# Antibody variants against a clostridial DUF961 protein

The target is a DUF961 domain-containing protein from Clostridia, and the sequence used may represent a single domain. The binding site spans several strands and an adjoining loop, with charged, polar and hydrophobic side chains.

Target sequence: MEMTLMGLRPVKFQNKEGELIEGTTLYTAFEDKKGGVIGKKCEKFFANVDVELPTDLESGDKVEITFDYKGKIEYIDKI

Starting antibody Fv: VH: QVQLQQSGTELKKPGASVKISCKATGYISAFNLMEWIKQRPGHGLEWIGEIFPKFGEINYNENFKGKATFTANTSSNTVYMQLSSLTSEDSAVYYCARLDYNKRDLYWGQGTLVTVSA VL: DIVMTQSQKFMSTSVGDRVSVTCKASQNISTKLAWYQEKPGQSPKTLIYSTSKRFSGVPDRFTGSASGTDFTLTITNVQSEDLAEYFCQQRASLPFTFGGGTKLEIK

Structure prediction before any mutation:
């Protein structure tokens, strides 16, 4: 799914169960193929730290995000 | 390639404080994360904590809260660790290490020897 | 805190041999384990991260593996420059704790 990366930020915190949550929040804009949005749809997605991000990602980059059957990010490519 | 240059050897008296610097050169992204590690002979390695300089976010090992304080100068790609109320237990080699949060590549500095003696 | 145990404090081997350095975690840490090499007179260097991924420039004779909470750094075709102390570190939960180290001696 092709998207424009609008921004990103690291996420790192330890929850009450002692689990360390690590990854990157990706702020995206894309065309809503399902319809109903005038303009572009904006969503944020979480890439777990185990997902390898493209080198030197920055705001404005075009990316293709592939999701697994659970709806989690499987991999990200820069276009 | 990233290189880390730490400040030089420190000789201090009990009760004093010390401030160690760690300057990163080479490619440094906004996702640069700097860690501090204590190495004391016979006591192994201890993770002191970490700082995200761009975001000002800090995590301390509980054992070092009140002992260690991290600061950063992002314009010079330099982070600092201050150790307060020094005792002989603080005599150690202190390493900084740099992690690119996205690439997961961790590089170590050369170490800074701190000796605390009366 | 998660305790990391390297039960072998010293190991002795010969050039050309295969040696395994072990590290046990006190609880499940998934794959979040790193291995470091500290040669005499030098600062530590990263060998392995995420249990089995080699850091840039690390020879392929260094491999990492795991079974449950038991982690292994295997060095094949040992070379004289492998004389070092080897540390594991868990990176699954803060604080990131280290094993006690294993000194490898080359005969």
């Amino acid at each position: 799914m092709e998207m424009t990366l609008m921004g990103l930020r690291p996420v790192k915190f330890q929850n009450k169960e002692g689990e360390l949550i690590e990854g990157t929040t990706l702020y995206t804009a894309f065309e809503d193929k399902k319809g109903g949005v005038i303009g572009k749809k904006c969503e944020k997605f979480f890439a777990n730290v185990d997902v390898e991000l493209p080198t030197d990602l920055e705001s404005g980059d075009k990316v293709e995000i592939t999701f697994d059957y659970k709806g989690k990010i499987e991999y990200i490519d820069k276009i | 390639q990233v290189q880390l240059q730490q400040s030089g050897t420190e000789l201090k008296k009990p009760g004093a404080s010390v401030k160690i610097s760690c300057k990163a050169t080479g490619y440094i992204s906004a996702f640069n994360l700097m860690e501090w590690i204590k190495q004391r002979p016979g006591h192994g390695l201890e993770w002191i904590g970490e700082i995200f300089p761009k975001f000002g976010e800090i995590n301390y090992n509980e054992n070092f809260k009140g002992k260690a304080t991290f600061t950063a100068n992002t314009s010079s790609n330099t982070v600092y660790m201050q150790l307060s109320s020094l005792t002989s237990e603080d005599s150690a080699v202190y390493y900084c290490a740099r992690l690119d949060y996205n690439k997961r590549d961790l590089y170590w500095g050369q170490g800074t020897l701190v000796t605390v003696s009366a | 805190d998660i305790v990391m145990t390297q039960s072998q404090k010293f190991m002795s081997t010969s050039v050309g041999d295969r040696v395994s350095v072990t590290c046990k975690a006190s609880q499940n840490i998934s794959t979040k384990l790193a291995w470091y090499q500290e040669k005499p007179g030098q600062s530590p260097k990263t060998l392995i991260y995420s249990t089995s991924k080699r850091f840039s420039g690390v020879p392929d004779r260094f491999t990492g593996s795991a079974s449950g909470t038991d982690f292994t750094l295997t060095i094949t075709n040992v070379q004289s420059e492998d004389l070092a102390e080897y540390f594991c570190q868990q990176r699954a939960s803060l604080p990131f704790t280290f094993g006690g180290g294993t000194k490898l001696e080359i005969k």

All structures and binding effects here are computed estimates that await experimental confirmation. Numbering is sequential along each chain. Binder residues are labelled VH or VL, and all others belong to the target. Each variant is made from, and compared with, the best design so far, called the working design.

## Contacts around Lys12

The first variant has aspartate in place of VH Glu50 and asparagine in place of VL Leu94. The glutamate, in CDR-H2, lies against target Lys12 and forms a salt bridge with it. The leucine, in CDR-L3, rests on Leu20 and hydrogen-bonds to Gln14 through its backbone. The predicted grip on the target loosens sharply, and the starting design is kept. No reliable bound arrangement emerges. A shorter acid may fall short of Lys12, and asparagine may cover Leu20 poorly, but the two effects cannot be separated.

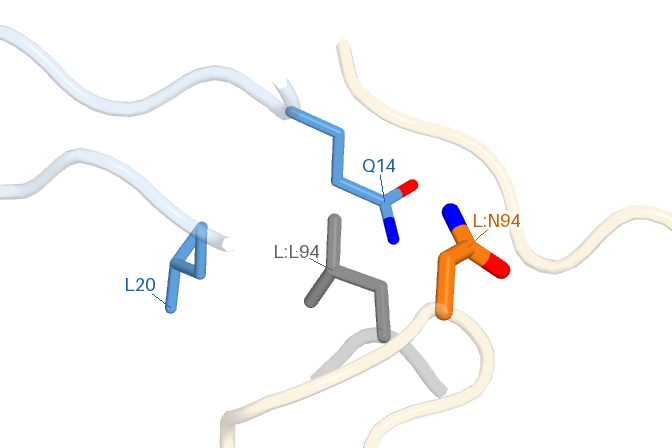
Asparagine in place of VL Leu94 near Gln14 and Leu20, with the old side chain gray, the new one orange and target residues blue. Throughout, dashed lines are the polar contacts of just the one model drawn; only those that persist from model to model count as bonds in the text.

The next variant has only leucine in place of VH Glu50, the partner of Lys12. With this mutation, engagement will likely be severely impaired, so it is dropped. The model again finds no dependable binding mode. Leucine offers hydrophobic surface but no charge, which suggests that Lys12 needs an acidic partner here.

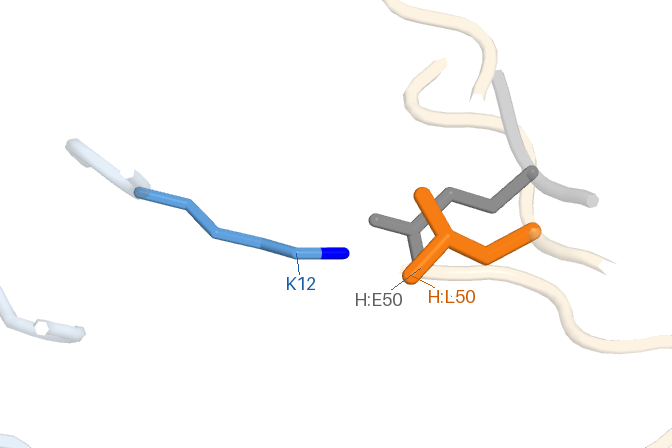
Leucine in place of VH Glu50, shown with target Lys12.

## CDR-H1 and CDR-H3 at Leu8 and Val49

Isoleucine in place of VH Ala30 is combined with lysine in place of VH Arg104. The alanine has no persistent contact, while the arginine pairs with Glu22 and touches Val49. The mutations render the binder stickier in the prediction, and both enter the working design. VH Ile30 reaches Leu8, and VH Lys104 gives up Glu22 but hydrogen-bonds to the Val49 backbone while still touching that residue. Nearby, VH Phe31 and VH Asn102 gain contacts with Leu53, although VH Tyr27 loses its hydrogen bond to Asp56. Added hydrophobic cover and backbone bonding may both contribute.

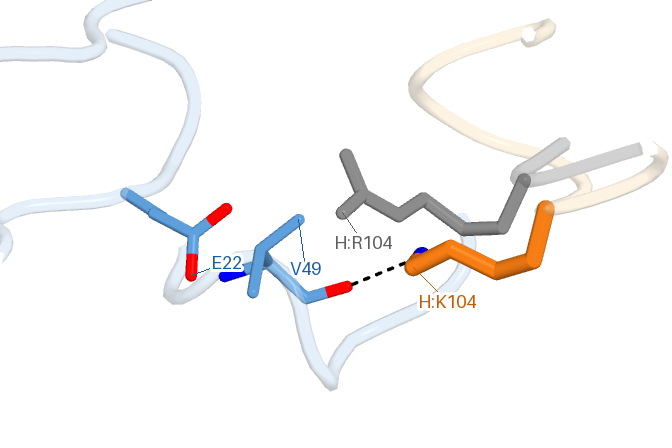
Lysine in place of VH Arg104, shown with target Glu22 and Val49.

Phenylalanine in place of VH Lys104 then changes the side chain that touches Val49 and bonds to its backbone. The probable result is a loss in affinity, and lysine stays. The ring finds no lasting contact, and neighbouring VH Lys103 loses a salt bridge to Glu52. Despite the hydrophobic valine, this position seems to suit a flexible hydrogen-bond donor.

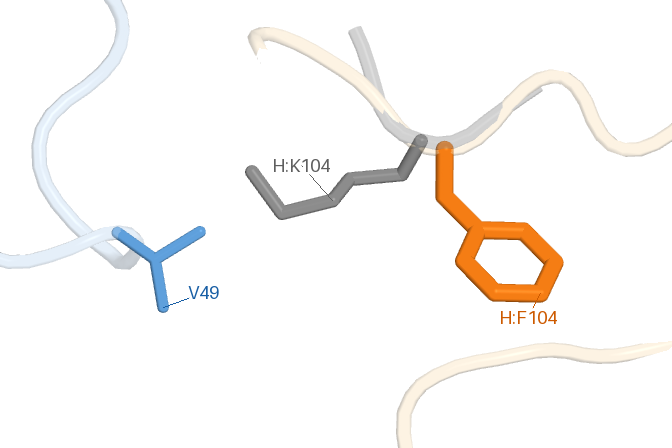
Phenylalanine in place of VH Lys104, shown with target Val49.

## CDR-H2 at Arg9 and Pro10

Aspartate in place of VH Glu57 shortens the acid that pairs with Arg9. The prediction is enhanced binding, and the mutation is carried forward. The salt bridge persists, VH Asn59 gains a hydrogen bond to the Lys12 backbone, and VH Tyr27 regains Asp56, while VH Phe52 loses contact with Lys12. The shorter side chain may let the loop settle more favorably against the strand.

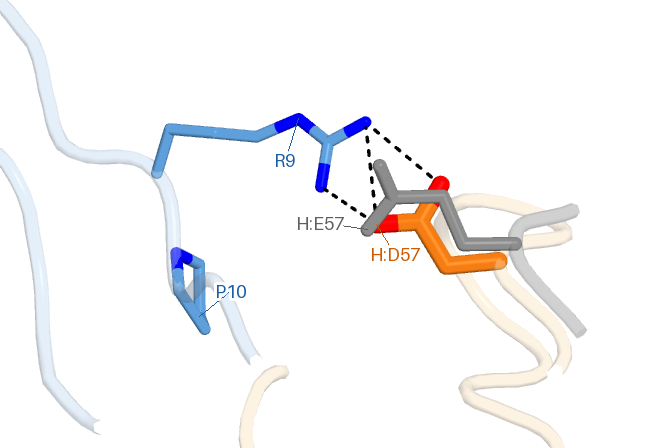
Aspartate in place of VH Glu57, shown with target Arg9 and Pro10.

Isoleucine in place of VH Phe52 exchanges the ring lying on Pro10 for a branched aliphatic group. This variant is computed to be strongly affinity-lowering and is set aside. Isoleucine makes no sustained contact, and bonds to Glu52, Thr55 and Asp56 disappear elsewhere. Aromatic faces stack well on proline, and isoleucine probably lacks the reach and shape to substitute.

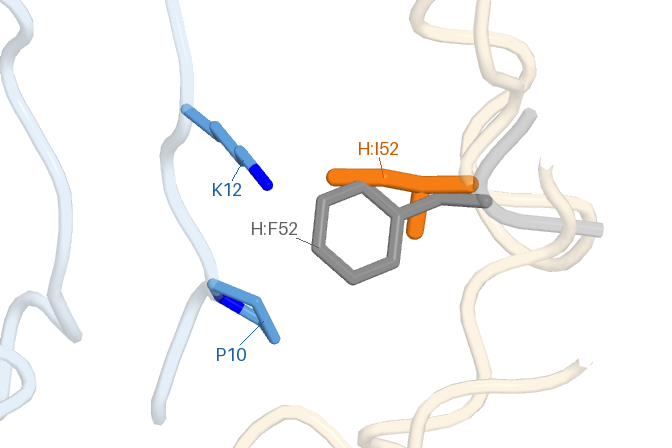
Isoleucine in place of VH Phe52, shown with target Pro10 and Lys12.

## The Pro10 and Leu53 surface and its surroundings

Histidine in place of VH Phe31 is paired with alanine in place of VL Thr51. The phenylalanine bridges Pro10 and Leu53, whereas the threonine, in CDR-L2, has no regular target contact. The modelled grip loosens greatly, and neither mutation is kept. Histidine hydrogen-bonds to Thr24 but loses both hydrophobic contacts, and the alanine stays off the target. VL Lys32 also loses its salt bridges to Glu22 and Asp50. Reduced hydrophobic cover is one plausible cause.

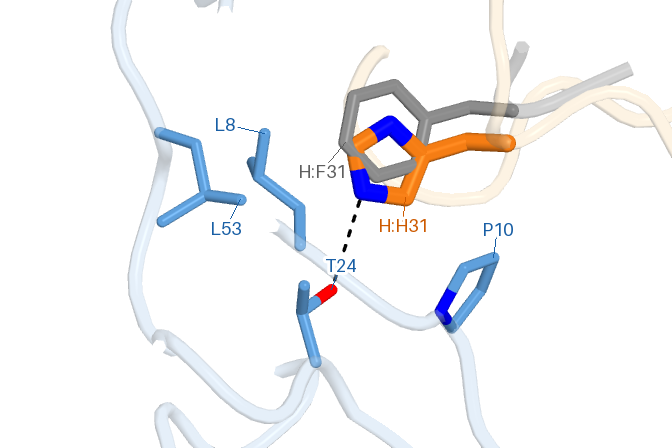
Histidine in place of VH Phe31, shown with target Leu8, Pro10, Thr24 and Leu53.

A variant of both CDR3 loops has asparagine in place of VH Lys103, phenylalanine in place of VH Lys104, isoleucine in place of VL Arg91 and tryptophan in place of VL Ala92. The lysines contact Glu52, Thr55 and Val49, the arginine sits near the similarly charged Lys12, and the alanine grazes Leu20. Engagement will likely be heavily impaired, so the working design stands. No credible complex is obtained. Any relief of repulsion near Lys12 may be outweighed by lost lysine contacts or added bulk.

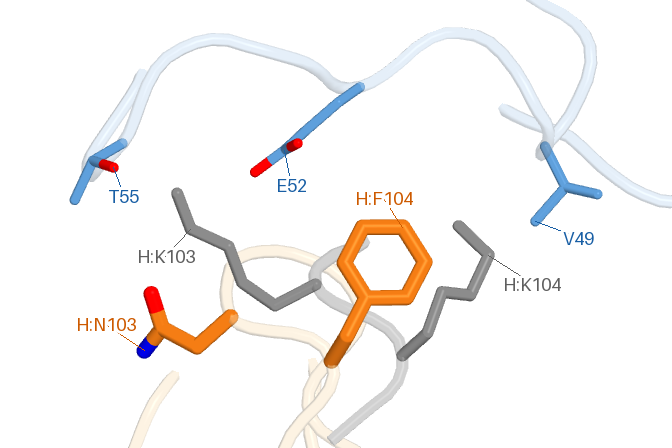
Phenylalanine in place of VH Lys104 and asparagine in place of VH Lys103, laid onto the earlier design's pose with Val49, Glu52 and Thr55.

Valine in place of VH Phe52 puts a small branched side chain at the Pro10 contact. It renders the modelled binder far less sticky and is discarded. Like isoleucine, valine fails to maintain contact, and VL Lys32 loses Glu22. Hydrophobicity without sufficient reach appears inadequate here.

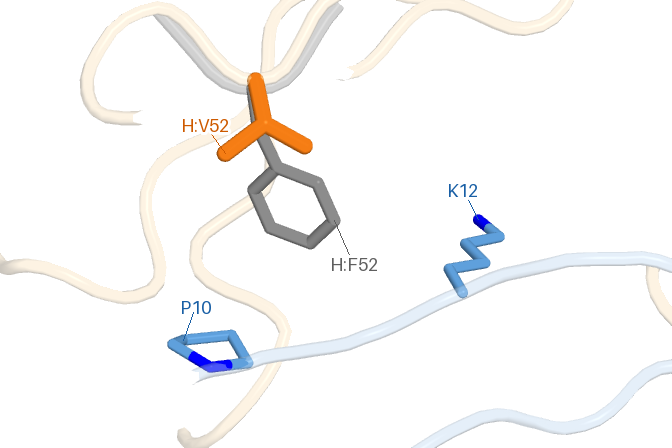
Valine in place of VH Phe52, shown with target Pro10 and Lys12.

Histidine in place of VH Phe31, the residue spanning Pro10 and Leu53, is next examined alone. The computed effect is a loss in affinity, and phenylalanine is retained. Histidine keeps Pro10 but not Leu53, and VH Lys103 loses its bonds to Glu52 and Thr55. The smaller, more polar ring probably covers this surface less well. The loss is milder than with alanine in place of VL Thr51 also present, although that residue has no contacts to explain the difference.

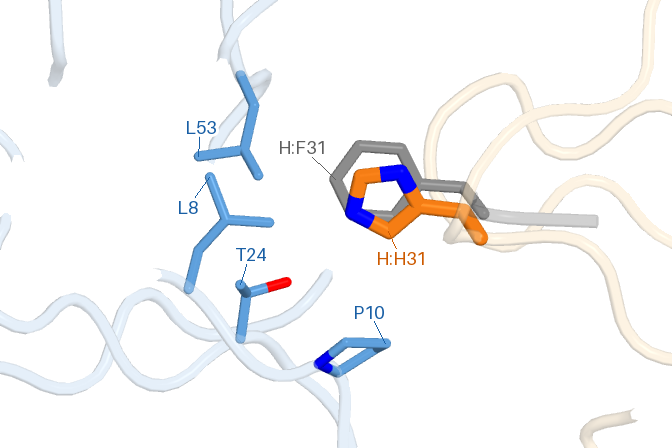
Histidine alone in place of VH Phe31, shown with target Leu8, Pro10, Thr24 and Leu53.

Tyrosine in place of VH Phe31 comes with leucine in place of VH Asn102. Both original residues touch Leu53, with the phenylalanine also on Pro10 and the asparagine also against Glu52 and bonded to the Leu53 backbone. Reduced binding is predicted, and the pair is not adopted. Tyrosine lies on Leu8 and Pro10 but leaves Leu53. Leucine touches Leu53 and Thr55, but its side chain cannot hydrogen-bond. Either lost interaction could underlie the decline.

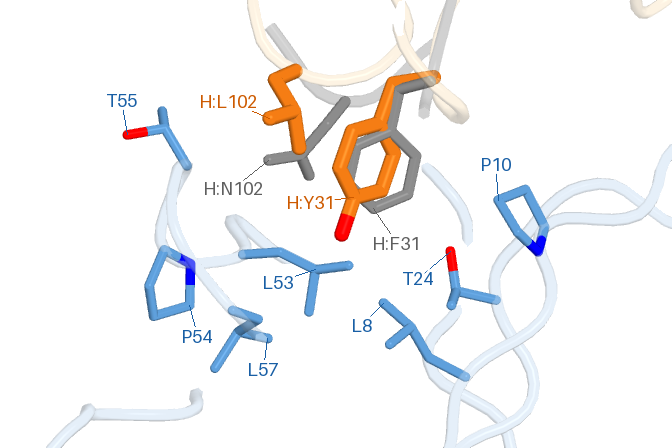
Tyrosine in place of VH Phe31 and leucine in place of VH Asn102, with target residues including Leu8, Pro10, Leu53 and Thr55.

## The light-chain side and the rim

Another variant has methionine in place of VH Phe52, valine in place of VH Phe55, tyrosine in place of VL Ser93 and phenylalanine in place of VL Leu94. Both original rings contact Pro10, and VH Phe55 also meets Arg9. The serine and leucine hydrogen-bond to Gln14, with the leucine also covering Leu20. The combination is classed as affinity-lowering in the model and is not kept. Methionine reaches Pro10, Val11 and Lys12, and VL Phe94 adds Lys12 and Phe13. However, valine loses Arg9, tyrosine touches Gly18 instead of bonding to Gln14, and VH Phe31 leaves Pro10. The new packing apparently fails to offset these losses.

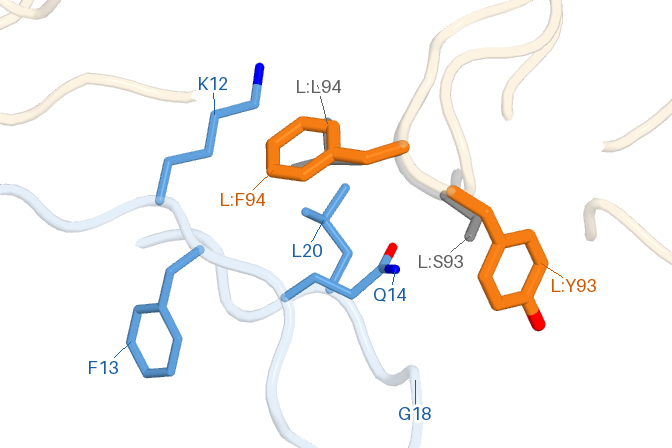
Phenylalanine in place of VL Leu94 and tyrosine in place of VL Ser93, shown with Lys12, Phe13, Gln14, Gly18 and Leu20.

Arginine in place of VL Lys32 alters the CDR-L1 residue that pairs with Glu22 and Asp50. The predicted grip neither tightens nor loosens appreciably, and the working design is unchanged. Arginine forms both salt bridges, suggesting that either positive side chain serves.

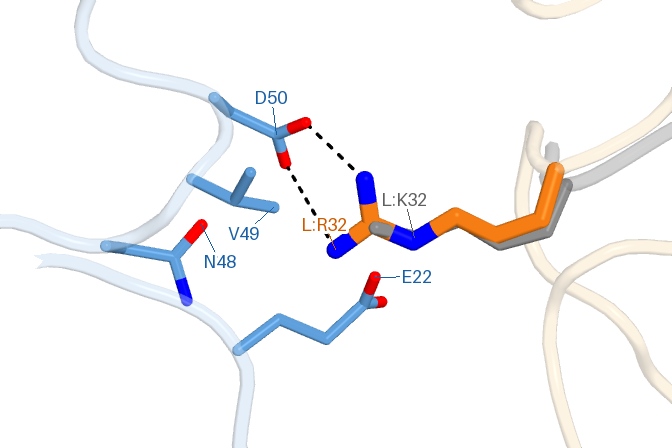
Arginine in place of VL Lys32, shown with target Glu22, Asn48, Val49 and Asp50.

Leucine in place of VH Tyr27 removes the side chain that hydrogen-bonds to Asp56. Engagement will likely be preserved, and with no clear gain, tyrosine stays. Leucine makes no stable contact, so this peripheral bond probably contributes little.

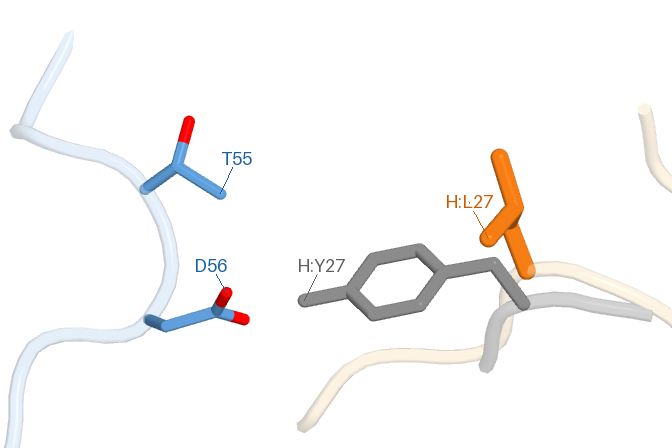
Leucine in place of VH Tyr27, shown with target Thr55 and Asp56.

## Across the centre of the site

This variant has tryptophan in place of VH Phe31, leucine in place of VH Tyr101, arginine in place of VL Lys32 and glutamate in place of VL Phe96. VH Phe31 covers Pro10 and Leu53. The tyrosine lies against Pro10, Val11, Lys12, Glu22, Gly23 and Val49, bonding to the Val11 and Gly23 backbones. The lysine pairs with Glu22 and Asp50, and VL Phe96 touches Lys12 and Leu20.

Together the mutations render the binder stickier in the prediction, and all are adopted. Tryptophan spans Leu8, Pro10 and Leu53 and hydrogen-bonds to Thr24, while glutamate gives Lys12 a second salt bridge. Leucine retains only Val49 and arginine only Asp50. VH Ile30 and VH Phe52 extend their packing, while bonds to Glu52, Thr55 and Asp56 lapse. The larger ring and added acid plausibly outweigh the losses, but neither is tested alone.

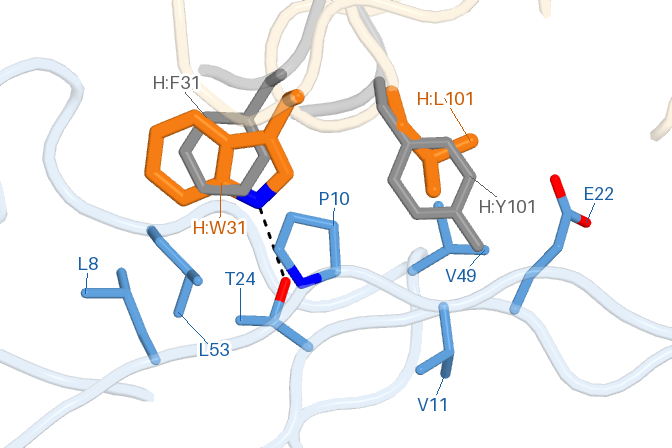
Leucine in place of VH Tyr101 and tryptophan in place of VH Phe31, shown with Leu8, Pro10, Val11, Glu22, Thr24, Val49 and Leu53.

## What the target asks of a binder

This last variant is the best overall, with a confidently modelled interface and much better predicted binding than the starting design. It carries VH Ile30, Trp31, Asp57, Leu101 and Lys104, with VL Arg32 and Glu96.

Final design: VH: QVQLQQSGTELKKPGASVKISCKATGYISIWNLMEWIKQRPGHGLEWIGEIFPKFGDINYNENFKGKATFTANTSSNTVYMQLSSLTSEDSAVYYCARLDLNKKDLYWGQGTLVTVSA VL: DIVMTQSQKFMSTSVGDRVSVTCKASQNISTRLAWYQEKPGQSPKTLIYSTSKRFSGVPDRFTGSASGTDFTLTITNVQSEDLAEYFCQQRASLPETFGGGTKLEIK

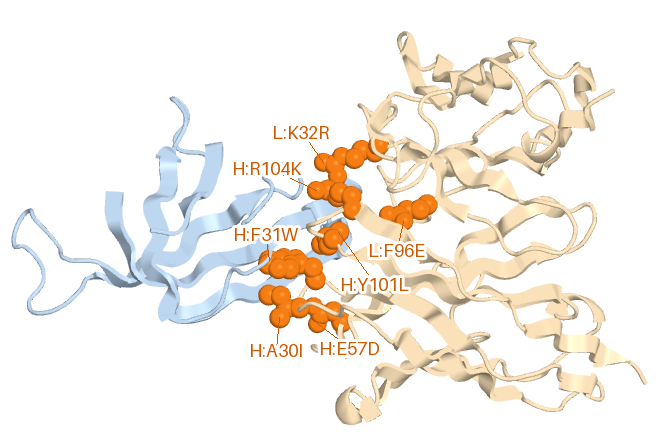
The final complex, with the target pale blue, the binder pale orange and side chains that differ from the start as orange spheres.

The predictions favor broad hydrophobic cover over Leu8, Pro10 and Leu53, supplied by a large aromatic at VH 31, phenylalanine at VH 52 and probably isoleucine at VH 30. They also favor acids facing the target's basic residues: glutamate at VH 50 and possibly VL 96 for Lys12, and aspartate at VH 57 for Arg9.

Lysine at VH 104 and asparagine at VH 102 appear suited to the Val49 and Leu53 backbones, and VL Ser93 and Leu94 to Gln14 and Leu20. Either lysine or arginine serves at VL 32 near Asp50, and the Asp56 bond from VH 27 seems dispensable. The predictions argue against removing the charge at VH 50, short branched residues at VH 52, histidine at VH 31 and phenylalanine at VH 104.